Changing a minibinder against a Bacillus DinB-like protein

The target was a DinB-like domain-containing protein from Bacillus.

Target sequence: MRKEDIIEEKSSFINWVNSLAQMDEELWFLPFREGSWGTADVVSHFITWDRFVISRRMPALLSKEEIPSEKIDADAMNMEAGQYARSGISKKMLISEFAEARKELLLLLEKLEPERFQELYPGRDMTIGQYFAGLIEHDHKHKKEIEDHWERYVKQTSRQ

Starting binder sequence: GLEGLSPEERAEYLESRIRQLKTALEPILIFLASGPPGEERERMKAIREAFEAEVERLEAMLRQ

Here is the predicted structure of the unmutated complex.
Amino acid sequence: MRKEDIIEEKSSFINWVNSLAQMDEELWFLPFREGSWGTADVVSHFITWDRFVISRRMPALLSKEEIPSEKIDADAMNMEAGQYARSGISKKMLISEFAEARKELLLLLEKLEPERFQELYPGRDMTIGQYFAGLIEHDHKHKKEIEDHWERYVKQTSRQ
Amino acid sequence: GLEGLSPEERAEYLESRIRQLKTALEPILIFLASGPPGEERERMKAIREAFEAEVERLEAMLRQ
Repeated sequence: MRKEDIIEEKSSFINWVNSLAQMDEELWFLPFREGSWGTADVVSHFITWDRFVISRRMPALLSKEEIPSEKIDADAMNMEAGQYARSGISKKMLISEFAEARKELLLLLEKLEPERFQELYPGRDMTIGQYFAGLIEHDHKHKKEIEDHWERYVKQTSRQ
Repeated sequence: GLEGLSPEERAEYLESRIRQLKTALEPILIFLASGPPGEERERMKAIREAFEAEVERLEAMLRQ
């Protein structure tokens, strides 16, 4: 995946997440299904994951160094993101914090020369472009999940 | 099999295996960081734990 396409895809989520401000409070917190995340949890998760990439992936890419071996506690990250989403923070503030984190990531991506995205990720058998393509795929998976959830909610409330 | 490999061949084999496992761990981490709870998530956690343990084992062998 080329630099320009990655930047366009990652950047497009700023406007899309901003559009989620239109959700009412009930929908914002409503789980997609019993025991799952809701929209607020996903947006908080985007913030957490972007900050992870900023702090634990981008420095190595920018310095052309291998990422040290380390254990990453994904469950702790997810739990903390969900707790933050439900901490009393407003929808407006959480959306604003996502935009801020994504813009910071985009500024770092701009520092990578276009040719770097066809080069191997240090210490991996994948290109830097392939790494970000995977992140973009998961962004879109969550976008579809939220949009399907929103559509179901509107249908259910309009049938009452 | 490591038997019959020169020290250089052994190091290359171990390093290649480590890179393969770390490459497979990246999309798993992305899935776990963003994935909903469920049976597939638990399966991916188990795979990740197994791959991380194997990386640790191979890295220890490389230092020997």

All structures and shifts in binding described here were predicted by computation, and none was measured.

Round 1 made the binder changes T23R and P37T. In the first helix, T23 had hydrogen-bonded to the backbone of target D125 and rested against D125 and M126, while loop residue P37 had no steady partner. The variant came out far behind in the prediction. It had no reliable bound arrangement, perhaps because arginine was too long for the threonine's place.

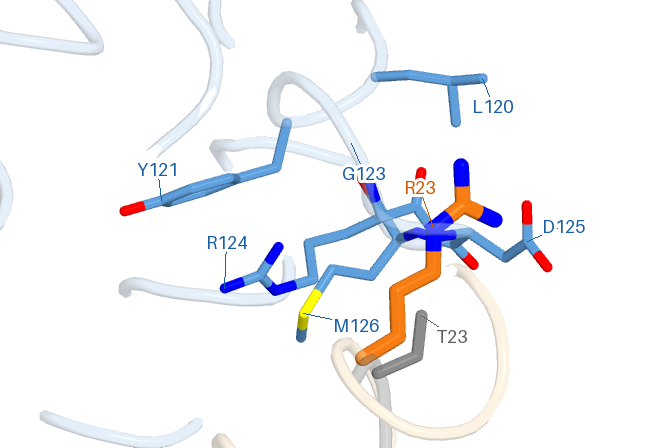
T23R overlaid on the parent's pose near target R124, D125 and M126, with the old side chain gray, the new one orange and target residues blue. Only one of the repeated predictions is pictured each time, with dashes for its possible hydrogen bonds; the text goes by what most predictions agree on, which may be fewer bonds.

Round 2 returned to the starting binder, still the parent sequence, for E26A and R41M. E26 had formed salt bridges with target R57 and R124 and touched M126, and R41, in the second helix, had paired with target D75. The changes were predicted to weaken binding greatly. The binder could not be placed with confidence, plausibly because both changes removed complementary charges.

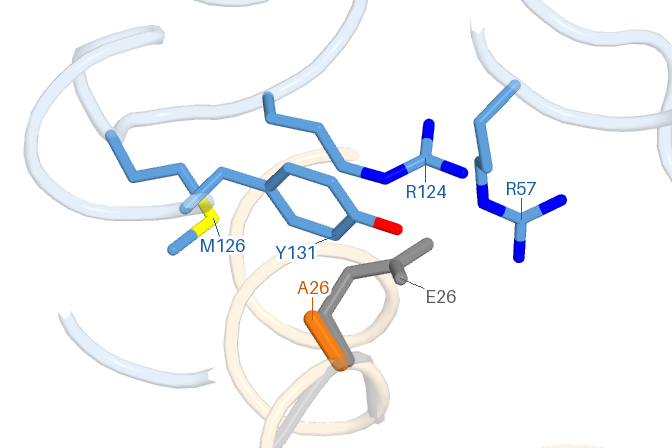
E26A overlaid on the parent's pose, with target R57, R124, M126 and Y131.

Round 3 combined E26A, again at the partner of target R57 and R124, with F31Q, where phenylalanine had grazed target H138. This variant scored far below the parent sequence. Its contacts were uncertain, but the repeated result pointed toward a need for the glutamate.

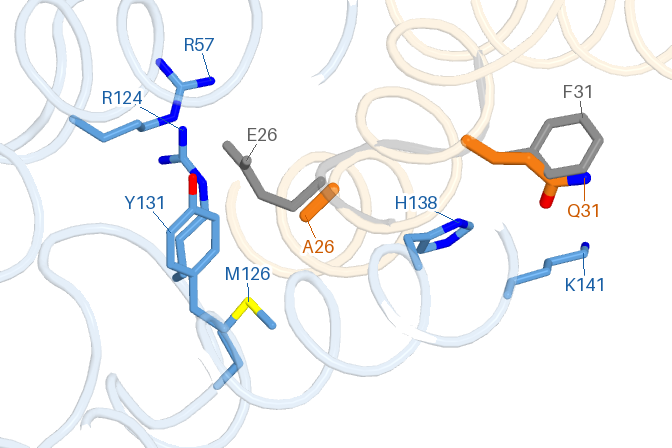
E26A and F31Q overlaid on the parent's pose, with target R57, R124 and H138.

Round 4 tried K22L and I30V. K22 had paired with target E66 and lain against the like-charged R124, while I30 had nestled against target W49, L135 and H138. The result was expected to be a much weaker binder. No dependable placement emerged; valine may have underfilled the largely hydrophobic patch, though the leucine could also have contributed.

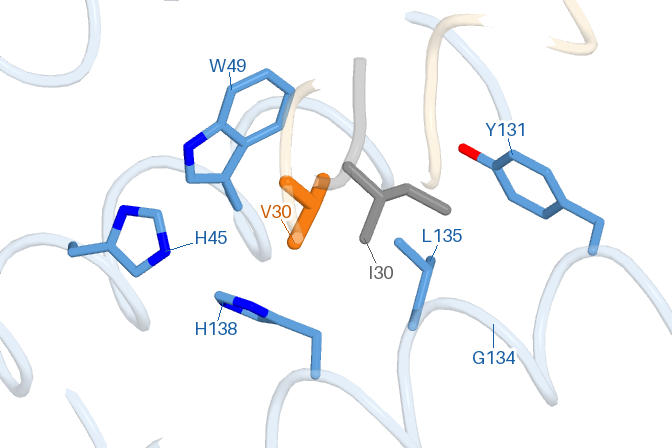
I30V among target W49, Y131, L135 and H138.

Round 5 introduced L32S and S34H. The backbone of L32 had hydrogen-bonded to target N78, and S34 had made hydrogen bonds with target H138 and H142. The pair came out behind in the prediction. The geometry was unresolved, but histidine may have crowded a site that accommodated serine.

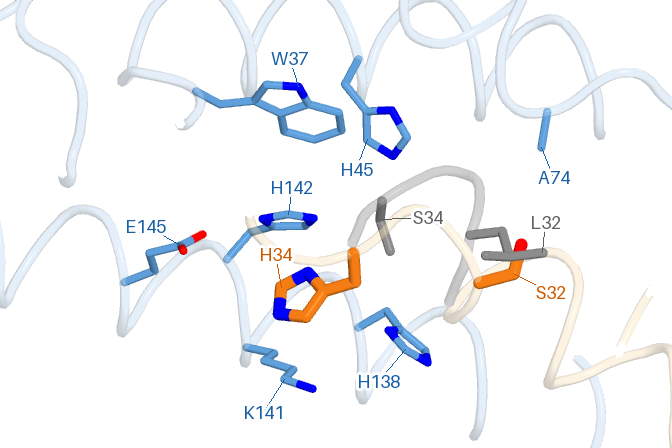
S34H and L32S overlaid on the parent's pose, with target A74, H138 and H142.

Round 6 made K22R, at the partner of target E66, and A33S. A33 had sat against target W49, its backbone hydrogen-bonded to target H45. Binding was predicted to weaken sharply. The new contacts could not be trusted, but since arginine kept the charge, one possible cause was a polar hydroxyl pressed against the tryptophan ring.

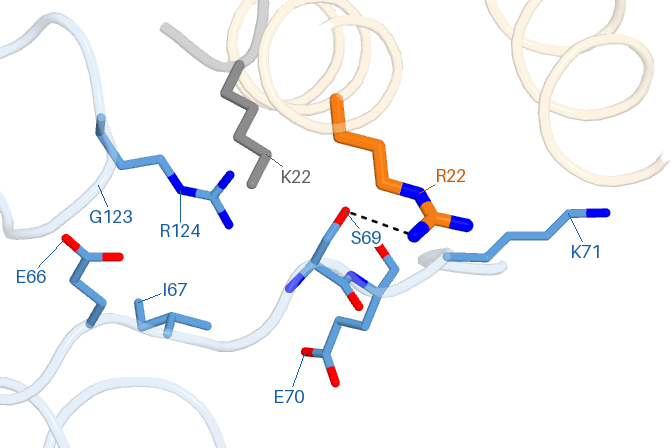
K22R near target E66, S69 and R124.

Round 7 paired K22W with R48M. K22 had contacted target E66 and R124, and R48 had hydrogen-bonded to the backbone of target I72. The variant scored about level with the parent sequence, which was retained. W22 lay against target S69 and R124, and M48 only brushed I72. Binder P36 and E52 gained contact with target S36 and K71, respectively, while T23 lost target M126. New packing may have offset the lost polar bonds, which suggested that neither K22 nor R48 was indispensable.

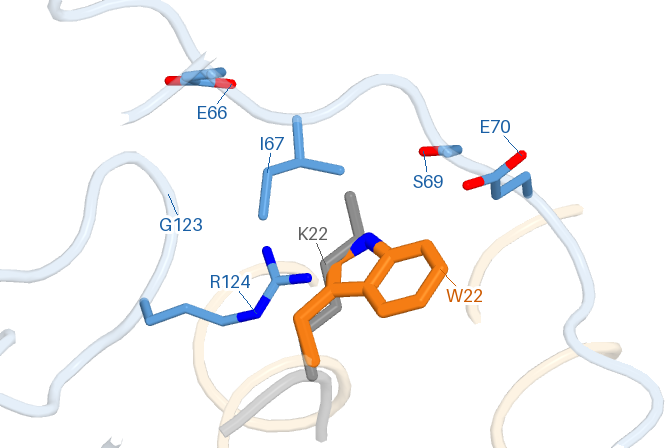
K22W beside target E66, S69 and R124.

Round 8 tested L32Y and S34N, where leucine's backbone had bonded to target N78 and serine had engaged target H138 and H142. The prediction put this variant behind the parent sequence. Its placement was doubtful, possibly because the end of the first helix had little room for larger side chains.

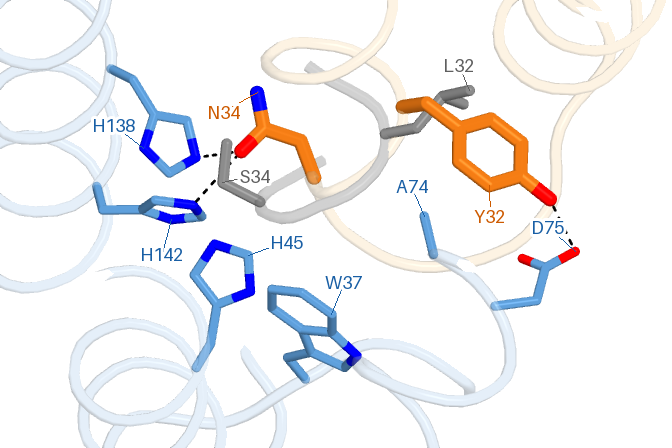
S34N and L32Y near target A74, D75, H138 and H142.

Round 9 brought in T23N and R41E. T23 had met target D125 and M126, and R41 had formed a salt bridge with target D75. These changes were predicted to weaken binding severely. No clear complex emerged. Glutamate would be expected to repel D75, although its effect could not be separated from the asparagine's.

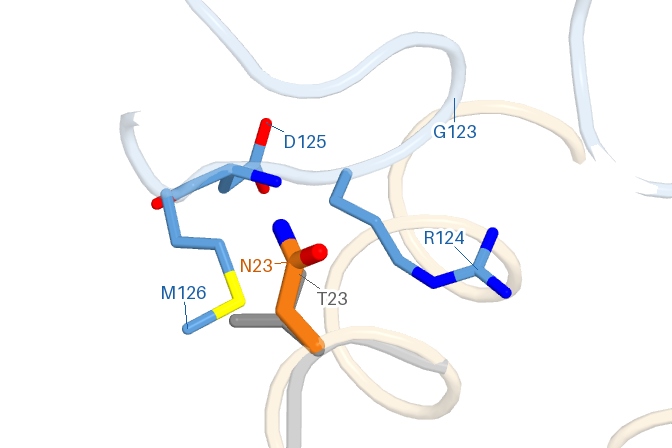
T23N overlaid on the parent's pose, with target G123, R124, D125 and M126.

Round 10 joined T23R, at the contact with target D125 and M126, to E59Q, at a position with no regular partner. The variant scored below the parent sequence. Its contacts were again uncertain, but as in round 1, only position 23 had steadily touched the target, making T23R the likelier cause.

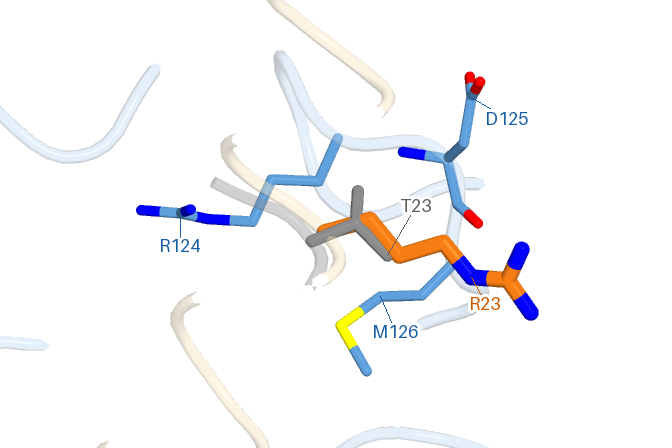
T23R beside target R124, D125 and M126.

Round 11 made E26L and F31R. E26 had bridged target R57 and R124, and F31 had lightly touched target H138. A far weaker binder was predicted. There was no trustworthy placement to inspect, but leucine could not pair with the arginines, so a hydrophobic side chain seemed a poor substitute for the charge.

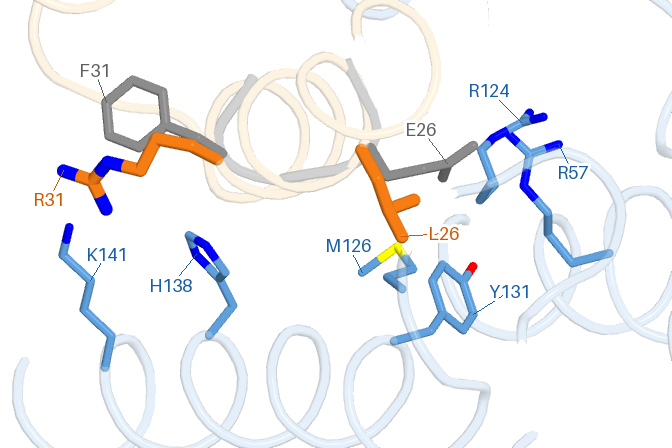
E26L and F31R overlaid on the parent's pose, with target R57, R124, H138 and K141.

Round 12 tried P27W in the first helix and E52L in the second. Neither old residue had made lasting contact with the target. The variant came out far ahead in the prediction and became the parent sequence. W27 lay against target M126, Q130 and G134, while L52 just reached target E70. Binder E26 and I30 both gained contact with target Y131, and I30 lost H138. The broad tryptophan ring probably covered unused surface, and removing proline may have steadied the helix, but neither change was tested alone.

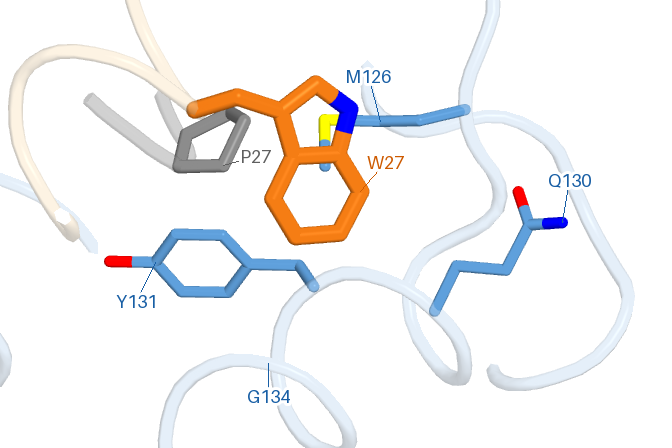
P27W with target M126, Q130, Y131 and G134.

Round 13 applied R19N and K22W to this new parent sequence. R19 had paired with target D125 and touched G123 and R124, while K22 had paired with target E66 and touched R124. The changes were predicted to weaken binding. N19 kept only G123, and W22 met target S69 and R124, with a backbone hydrogen bond to the latter. Because K22W had been tolerated in round 7, the lost R19 salt bridge was the likelier cost, though the surrounding sequence differed.

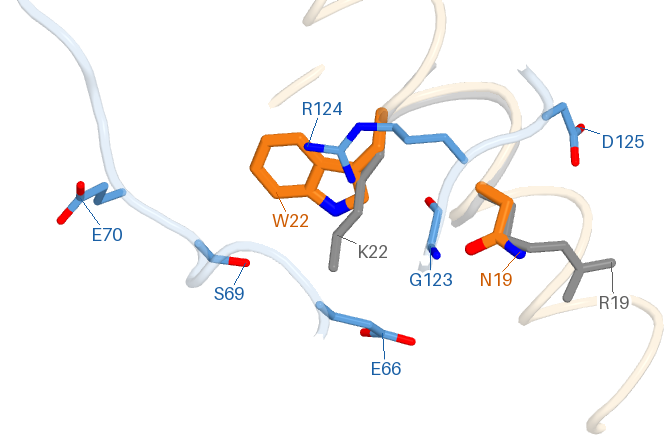
K22W and R19N near target E66, S69, R124 and D125.

Round 14 tested W27T and A33I. W27 had covered target M126, Q130 and G134, and A33 had touched target W49, with backbone hydrogen bonds to H45 and N78. This pair scored below the parent sequence. T27 hardly reached M126, while I33 pressed on H45 and W49 and kept the bond to H45 but not N78. Binder E26 also lost its salt bridge to target R124. Reduced coverage at position 27, extra bulk at 33, or both could have been responsible.

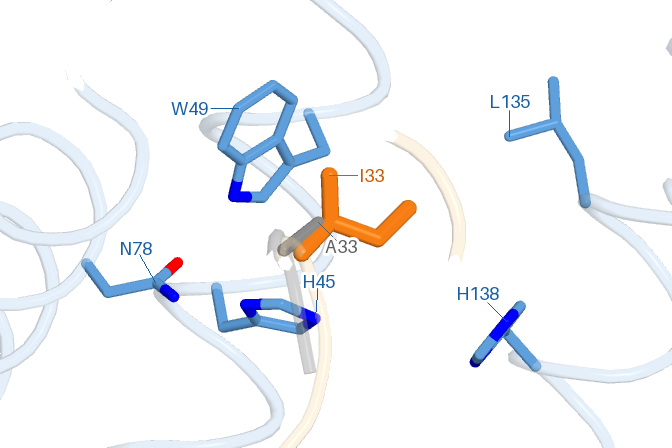
A33I among target H45, W49 and N78.

Round 15 introduced T23Q and G35W. T23 had bonded to the backbone of target D125 and touched M126, whereas loop residue G35 had no consistent contact. The variant fell far behind in the prediction. Q23 kept those contacts and W35 skimmed target K141, while binder R19 traded its salt bridge with D125 for packing and a backbone hydrogen bond. These shifts did not readily explain so large a drop; the loop may have needed glycine's flexibility.

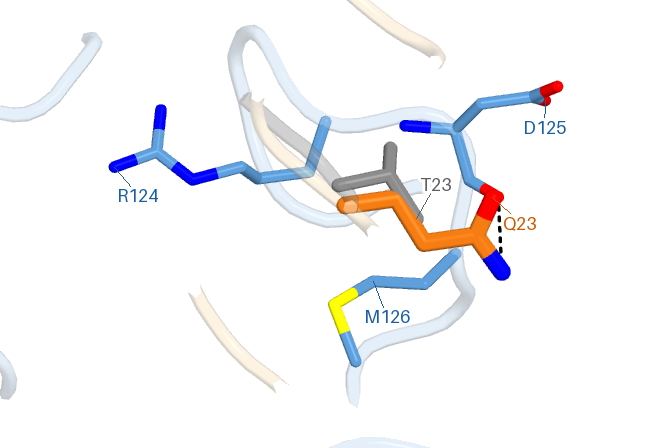
T23Q beside target R124, D125 and M126.

Round 16 made P36A and E49D. Loop residue P36 had grazed target R33, and E49, in the second helix, had no steady partner. The changes were predicted to strengthen binding and were kept. A36 made no lasting contact, but D49 formed a salt bridge with target K71, which binder L52 now touched too. Binder W27 lost target G134, K45 lost its packing against target D75, and R48 lost its bond to target I72. Engaging K71 plausibly outweighed these losses, though P36A may have contributed.

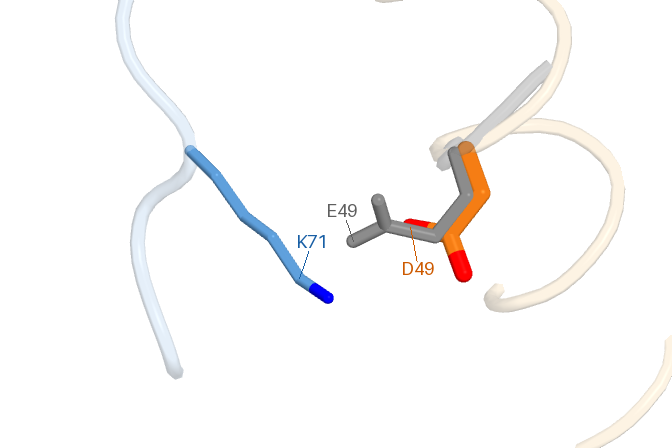
E49D with target K71.

The best design overall carried P27W, P36A, E49D and E52L, and was expected to be a far stronger binder than the start.

Final sequence: GLEGLSPEERAEYLESRIRQLKTALEWILIFLASGAPGEERERMKAIRDAFLAEVERLEAMLRQ

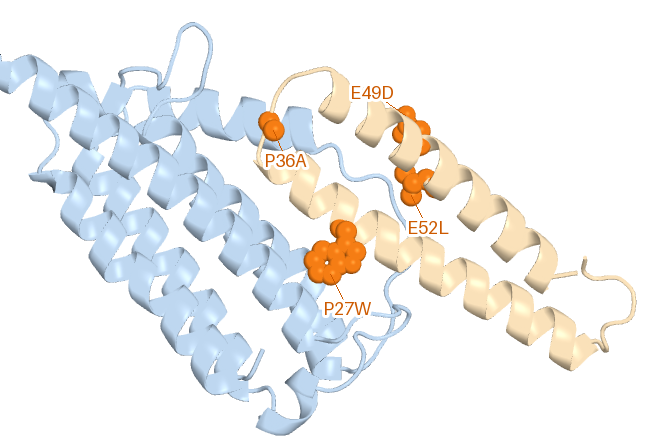
The whole final complex, with the target pale blue, the binder pale orange and side chains that differ from the start as orange spheres.

Against this target, the predictions favored a first helix that combined hydrophobic packing with matched charges. That meant a large aromatic at binder position 27 against target M126 and Q130, L29 against target W49, F52 and I72, I30 against target Y131 and L135, and a small A33 against target W49. Alongside them, acidic E26 faced target R57 and R124, basic R19 faced target D125, and compact T23 bonded to that aspartate's backbone. K22 paired with target E66 but appeared more replaceable. On the second helix, the favored design set basic R41 and K45 against target D75, and acidic D49 and nonpolar L52 against target K71.

The predictions disfavored variants that removed the charge at binder positions 19, 26 or 41, enlarged residues 23, 33, 34 or 35, or shrank W27 or I30. Because the changes always came in pairs, each of these single-position preferences remained an inference.